Q: The target is the UPF0437 protein asl1434 from Nostoc sp.: MQVEETSIEEIQTKIKRLNSKAGQMKMDLHDLAEGLPTDYTQLMDVAAATYEIYRQLDELKQELKKLENAK

The starting binder is a nanobody, numbered sequentially along its chain: EVQLVESGGGLVQPGGSLRLSCAASGFSLRYFYMSWVRQAPGKGLEWIGRILITDDIEYNPSLKSLVTISRDNSKNTLYLQMNSLRAEDTATYYCARGDSYGSGDPLPDLAYWGQGTTVTVSS

Predicted complex (target, then binder):
Amino acid sequence: MQVEETSIEEIQTKIKRLNSKAGQMKMDLHDLAEGLPTDYTQLMDVAAATYEIYRQLDELKQELKKLENAK
Amino acid sequence: EVQLVESGGGLVQPGGSLRLSCAASGFSLRYFYMSWVRQAPGKGLEWIGRILITDDIEYNPSLKSLVTISRDNSKNTLYLQMNSLRAEDTATYYCARGDSYGSGDPLPDLAYWGQGTTVTVSS
Repeated sequence: MQVEETSIEEIQTKIKRLNSKAGQMKMDLHDLAEGLPTDYTQLMDVAAATYEIYRQLDELKQELKKLENAK
Repeated sequence: EVQLVESGGGLVQPGGSLRLSCAASGFSLRYFYMSWVRQAPGKGLEWIGRILITDDIEYNPSLKSLVTISRDNSKNTLYLQMNSLRAEDTATYYCARGDSYGSGDPLPDLAYWGQGTTVTVSS
């Protein structure tokens, strides 16, 4: 099955954007850890948001792999 | 303590525009999916849209042309811009906090809601 190059490019663009967000989340986790015990009540919030970004990245990378394999 | 306070509602003429604000305290908006929901008098809840932690925005397709959702993380505030208002847009408008990570449901399964701000569209 042929896949439009626009779909692959759109997924690649979203992956780049999510990688940037993941970098921001890593910095938030780092800053939170450096300041503990201050704001320990945010640990679950920041961790859950970080997890979600990586979950979405993994999903997009799997979708991209499927599209590239279908060529 | 998690609090959400909506403001900016009021009386507006048909065809008019209005910007609603939702001030959040007790948590940082940027780590949560945040939603706008409305309830017209005598009707059920209607999901308007949400902003994701990625800053992507998802809209109810029937309202997409009428509304714009945004947020200002430095002010911890969510916004709803409404344009070309009609009488059927008369409702109480709520902001609501979603999960730290997304659920699939368009209507939020949300523990935290604001008290709402009322918009009346009438000549």

Where does it sit?

A: On a helical face formed by target residues from R17 to D28 and from Q42 to Q56. Hydrophobic M25, V46, A49 and I53 lie there among charged side chains. All structures and binding effects here are predicted, not measured.

Q: What does Y31->F/G102->R do? The binder's Y31, in CDR1, rests against target M25, D28, V46 and A49 and hydrogen-bonds to D28. G102, in CDR3, grazes target E52.

A: Predicted affinity falls, and no reliable pose emerges. Losing the hydroxyl that bonds to D28 may matter, but the arginine could also be responsible.

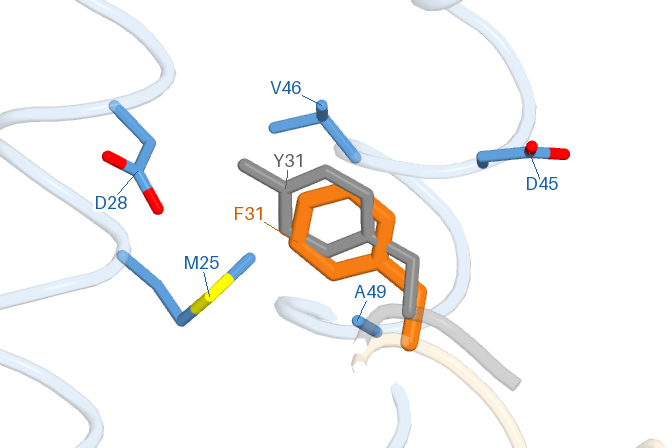
Y31->F beside target M25, D28, D45, V46 and A49, with the old side chain gray, the new one orange and target residues blue. Dashes in these pictures mark polar contacts in a single prediction; a bond that most other predictions lack is treated as absent in the text.

Q: And F32->H/S100->T? F32 in CDR1 lies against target D45, and S100 in CDR3 against target A48.

A: Predicted affinity holds about level. Histidine hydrogen-bonds to D45 and threonine keeps the A48 contact, but the binder's Y31 loses its packing against target D28, perhaps offsetting the new bond.

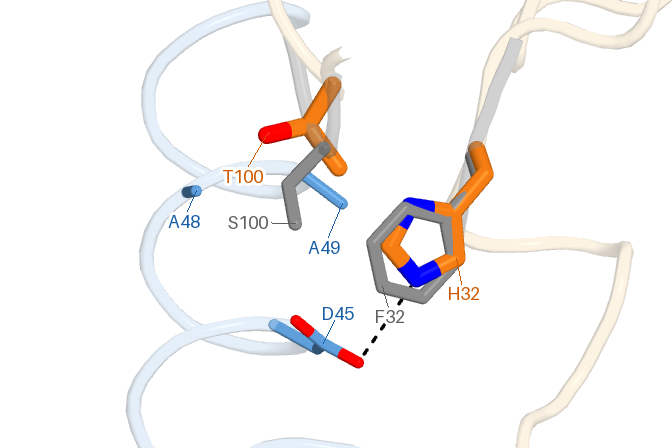
F32->H/S100->T near target D45, A48 and A49.

Q: What about R30->H/Y31->R/D55->W? Besides Y31, this replaces CDR1's R30 and CDR2's D55, which form salt bridges with target D28 and K21, respectively.

A: This mutant is a far poorer predicted binder, with no dependable pose. Removing those bridges while putting a charge into a largely hydrophobic patch is the likely cost, though no single substitution can be blamed.

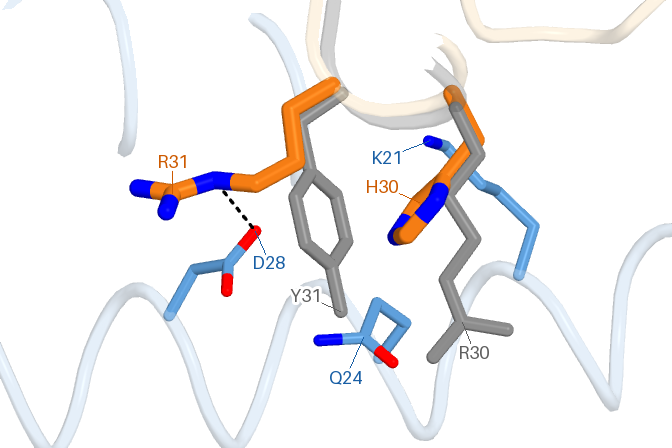
R30->H/Y31->R near target K21, Q24 and D28, with the old binder laid onto the new pose.

Q: D56 in CDR2 forms salt bridges with target K14 and R17. How does D56->Q fare?

A: There is little change in predicted affinity. Glutamine lies against R17, and the backbone of binder I53 gains a hydrogen bond to target K21 while some other contacts lapse. The charge at 56 seems dispensable.

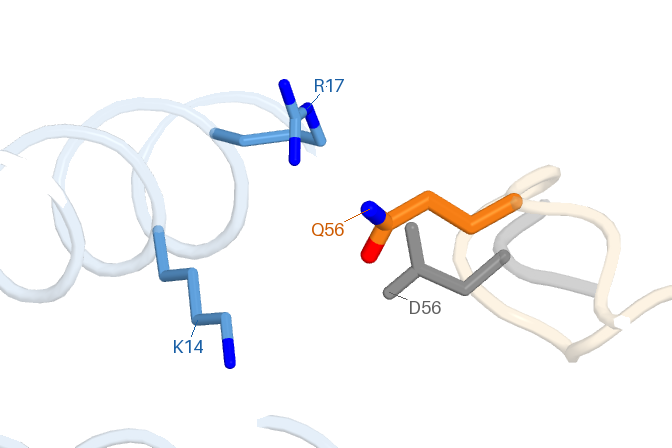
D56->Q beside target K14 and R17.

Q: And S28->G/F32->H/S100->T? The binder's S28, in CDR1, has no steady contact, while F32 and S100 touch target D45 and A48.

A: Predicted affinity is about the same, so the start remains the best design so far. H32 bonds to D45, and T100 leaves the target as the binder's Y101 picks up D45 and A48. Binder Y33 loses its bond to target E52, so the changes may cancel.

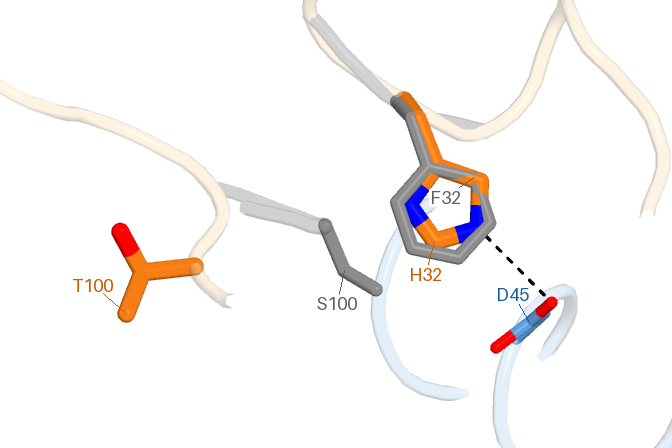
F32->H/S100->T near target D45, with the old binder laid onto the new pose.

Q: What of G102->K alone, where glycine only brushes target E52?

A: Predicted affinity rises, making this the best design so far. The lysine has no lasting contact, so the effect may be indirect. The backbones of binder S28 and Y101 gain hydrogen bonds to target D45 and E52, respectively, and Y33 trades its E52 bond for packing.

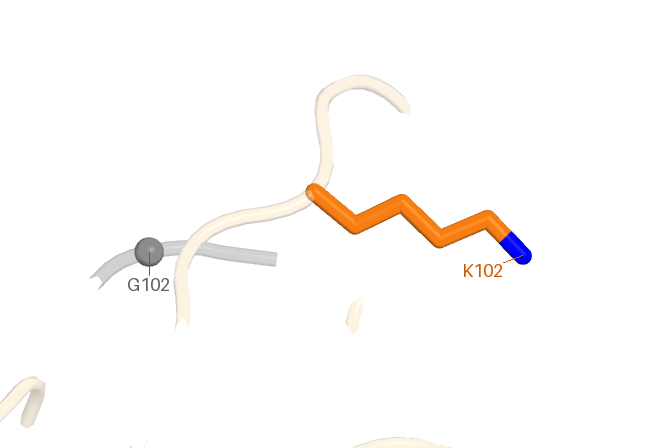
G102->K, with the old binder laid onto the new pose.

Q: With K102 in place, what does F32->H/S103->A do? F32 rests on target D45, and CDR3's S103 has no steady partner.

A: It gives a poorer predicted binder. H32 touches and bonds to D45, and A103 stays free, but the pose shifts. The binder's Y33 loses its packing on target E52 and its bond to Q56, which may outweigh the gains.

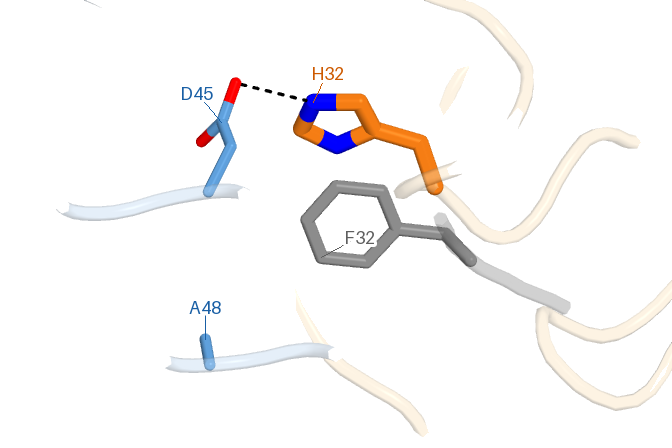
F32->H beside target D45 and A48.

Q: And F32->H/S100->T on this background? F32 meets target D45, while S100 now skims target E52 and R55.

A: Predicted affinity falls slightly. H32 again bonds to D45, and T100 makes no steady contact. The backbone bonds that arrived with K102 disappear, a plausible reason for the dip.

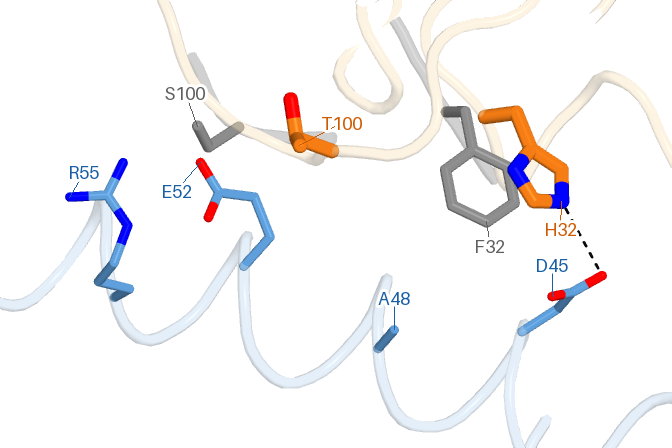
F32->H/S100->T near target D45, A48, E52 and R55.

Q: What about R30->Q/F32->H/Y33->D? These CDR1 residues pair with target D28, lean on D45, and contact E52 and Q56, respectively.

A: The mutant is a better predicted binder, and all three substitutions carry forward. Q30 only grazes target Q24, D33 has no steady contact, and H32 touches and bonds to D45. The binder's I53 settles against target A49 and E52, perhaps because a bulky tyrosine is gone, but the credit cannot be divided.

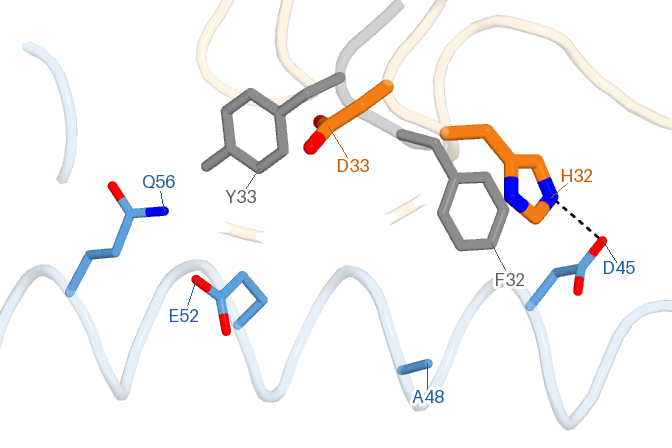
F32->H/Y33->D near target D45, A48, E52 and Q56.

Q: That CDR2 isoleucine now touches target A49, E52 and I53. What does I53->V do?

A: Predicted affinity hardly moves, and isoleucine stays. The shorter valine keeps A49 and E52 but misses the target's I53, suggesting that the extra reach adds little.

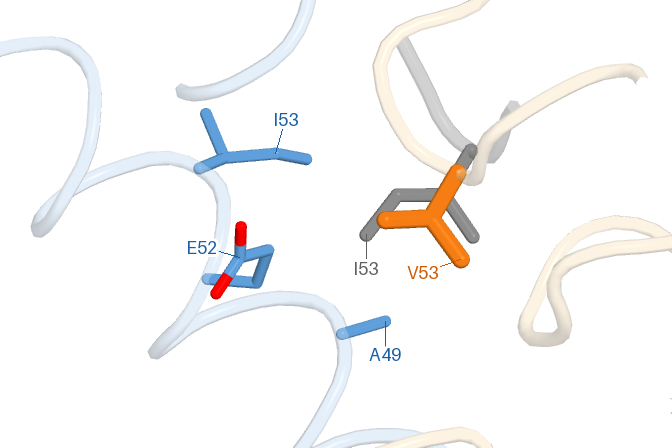
Binder I53->V beside target A49, E52 and I53.

Q: And D55->W, replacing the salt bridge partner of target K21?

A: Predicted affinity falls. Tryptophan lies against K21 but cannot pair with its charge, and the binder's T54 loses a backbone bond to target R17. Bulk appears a poor substitute for the acid here.

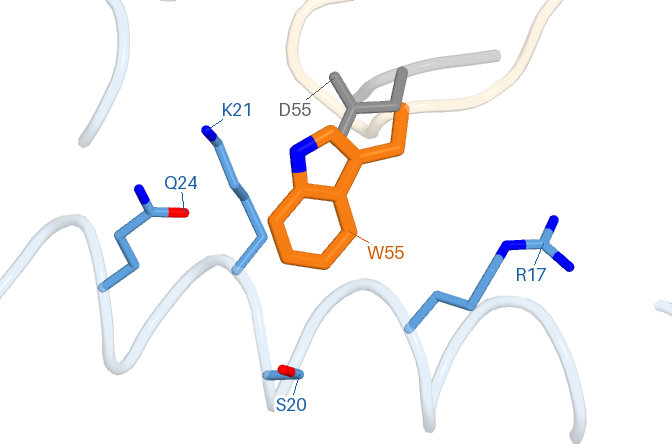
D55->W among target R17, S20, K21 and Q24.

Q: The binder's K102 has no steady contact. What happens with the reversal, K102->G?

A: Predicted affinity rises, and glycine is kept. It has no steady contact either, but neighboring Y101 now nestles against target A48 and A49. Since lysine helped earlier, the preference at 102 probably depends on the surrounding loops, and CDR1 has since changed.

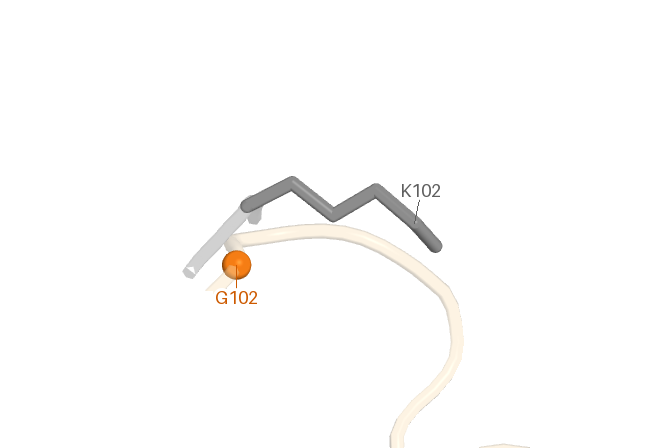
K102->G, with no target residue close enough to be drawn.

Q: How about S28->G/S103->A? S28 just brushes target Q42, and S103 has no steady partner.

A: This is a better predicted binder and becomes the best design so far. Neither new residue holds onto the target. Binder D55 gains packing against target K21 while Y101 loses its packing against target A49, which does not clearly explain the gain.

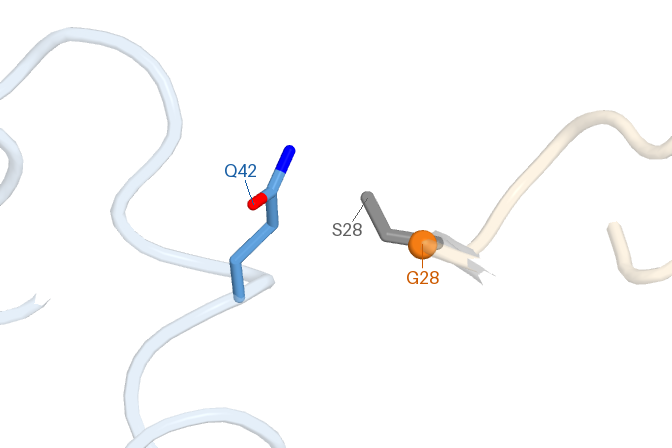
S28->G near target Q42.

Q: The binder's D56 now forms a salt bridge with target R17. What does D56->W do?

A: It leaves predicted affinity about unchanged, so aspartate stays. Tryptophan spreads over target K14, R17 and L18, and that packing may repay the lost bridge.

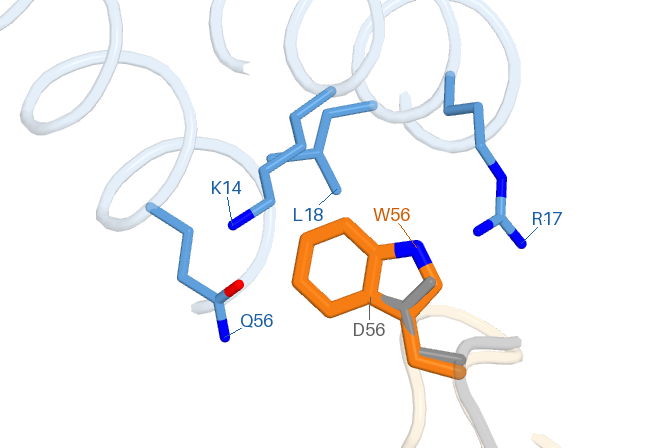
D56->W with target K14, R17, L18 and Q56.

Q: And D56->Y, at the same bridge to R17?

A: Here predicted affinity falls. Tyrosine scarcely reaches R17, and binder Y31 loses its packing against target D28. Unlike glutamine or tryptophan, it seems to give up the bridge with little in return.

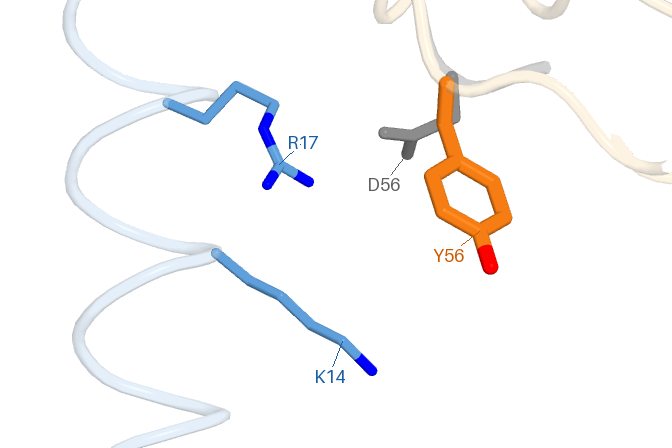
D56->Y beside target K14 and R17.

Q: What about Y31->V/H32->R/D56->A? Y31 covers target M25, D28, D45, V46 and A49 and bonds to D28. H32 bonds to D45, and D56 pairs with R17.

A: Predicted affinity falls sharply. Valine keeps the hydrophobic contacts but loses D28, arginine forms a salt bridge with D45, and alanine lets go of R17. The new bridge apparently cannot cover the losses, though the individual effects are not separated.

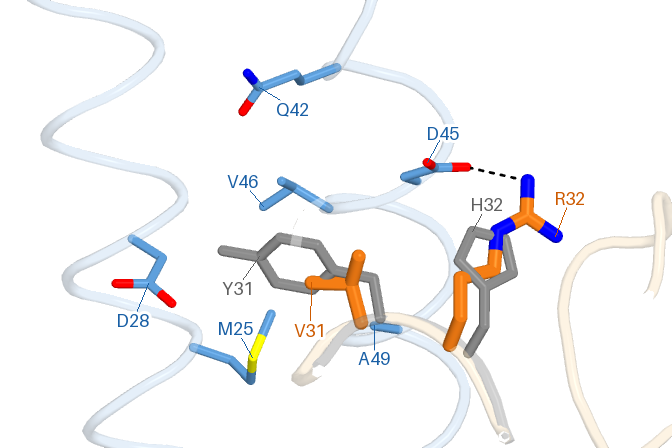
Y31->V/H32->R among target M25, D28, Q42, D45, V46 and A49.

Q: Which design is best overall?

A: The one carrying S28->G/R30->Q/F32->H/Y33->D/S103->A, a far better predicted binder than the start, with a confidently modelled interface: EVQLVESGGGLVQPGGSLRLSCAASGFGLQYHDMSWVRQAPGKGLEWIGRILITDDIEYNPSLKSLVTISRDNSKNTLYLQMNSLRAEDTATYYCARGDSYGAGDPLPDLAYWGQGTTVTVSS

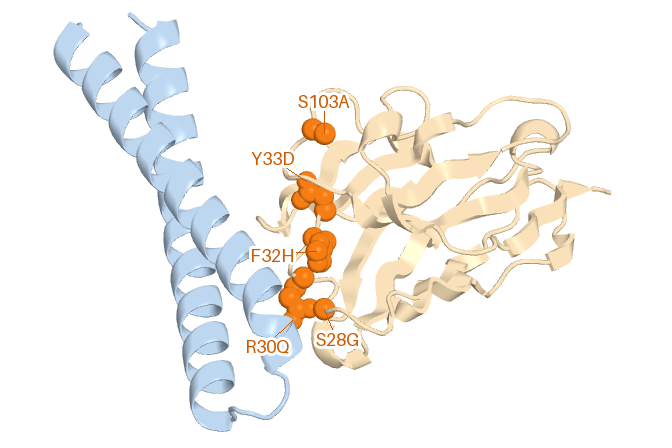
The whole final complex, with the target pale blue, the binder pale orange and side chains that differ from the start as orange spheres.

Q: What does this target want from a binder?

A: The predictions favor tyrosine at binder position 31, covering target M25, V46 and A49 while bonding to D28. They keep a branched hydrophobic residue at 53, against target A49 and E52, with T54 on target L18 and Y101 on target A48 and E52, though 54 and 101 are never varied. Histidine at 32 bonds to target D45, but appears in an improvement only alongside Q30 and D33.

Facing the target's basic residues, they favor aspartate at 55 for K21, and a side chain at 56 that stays on R17 through charge or packing. They argue against tryptophan at 55, tyrosine at 56 and replacing Y31, although Y31 changes only together with other residues. Binder positions 28, 102 and 103 end up small and without steady contacts, and are best judged in the context of the surrounding loops.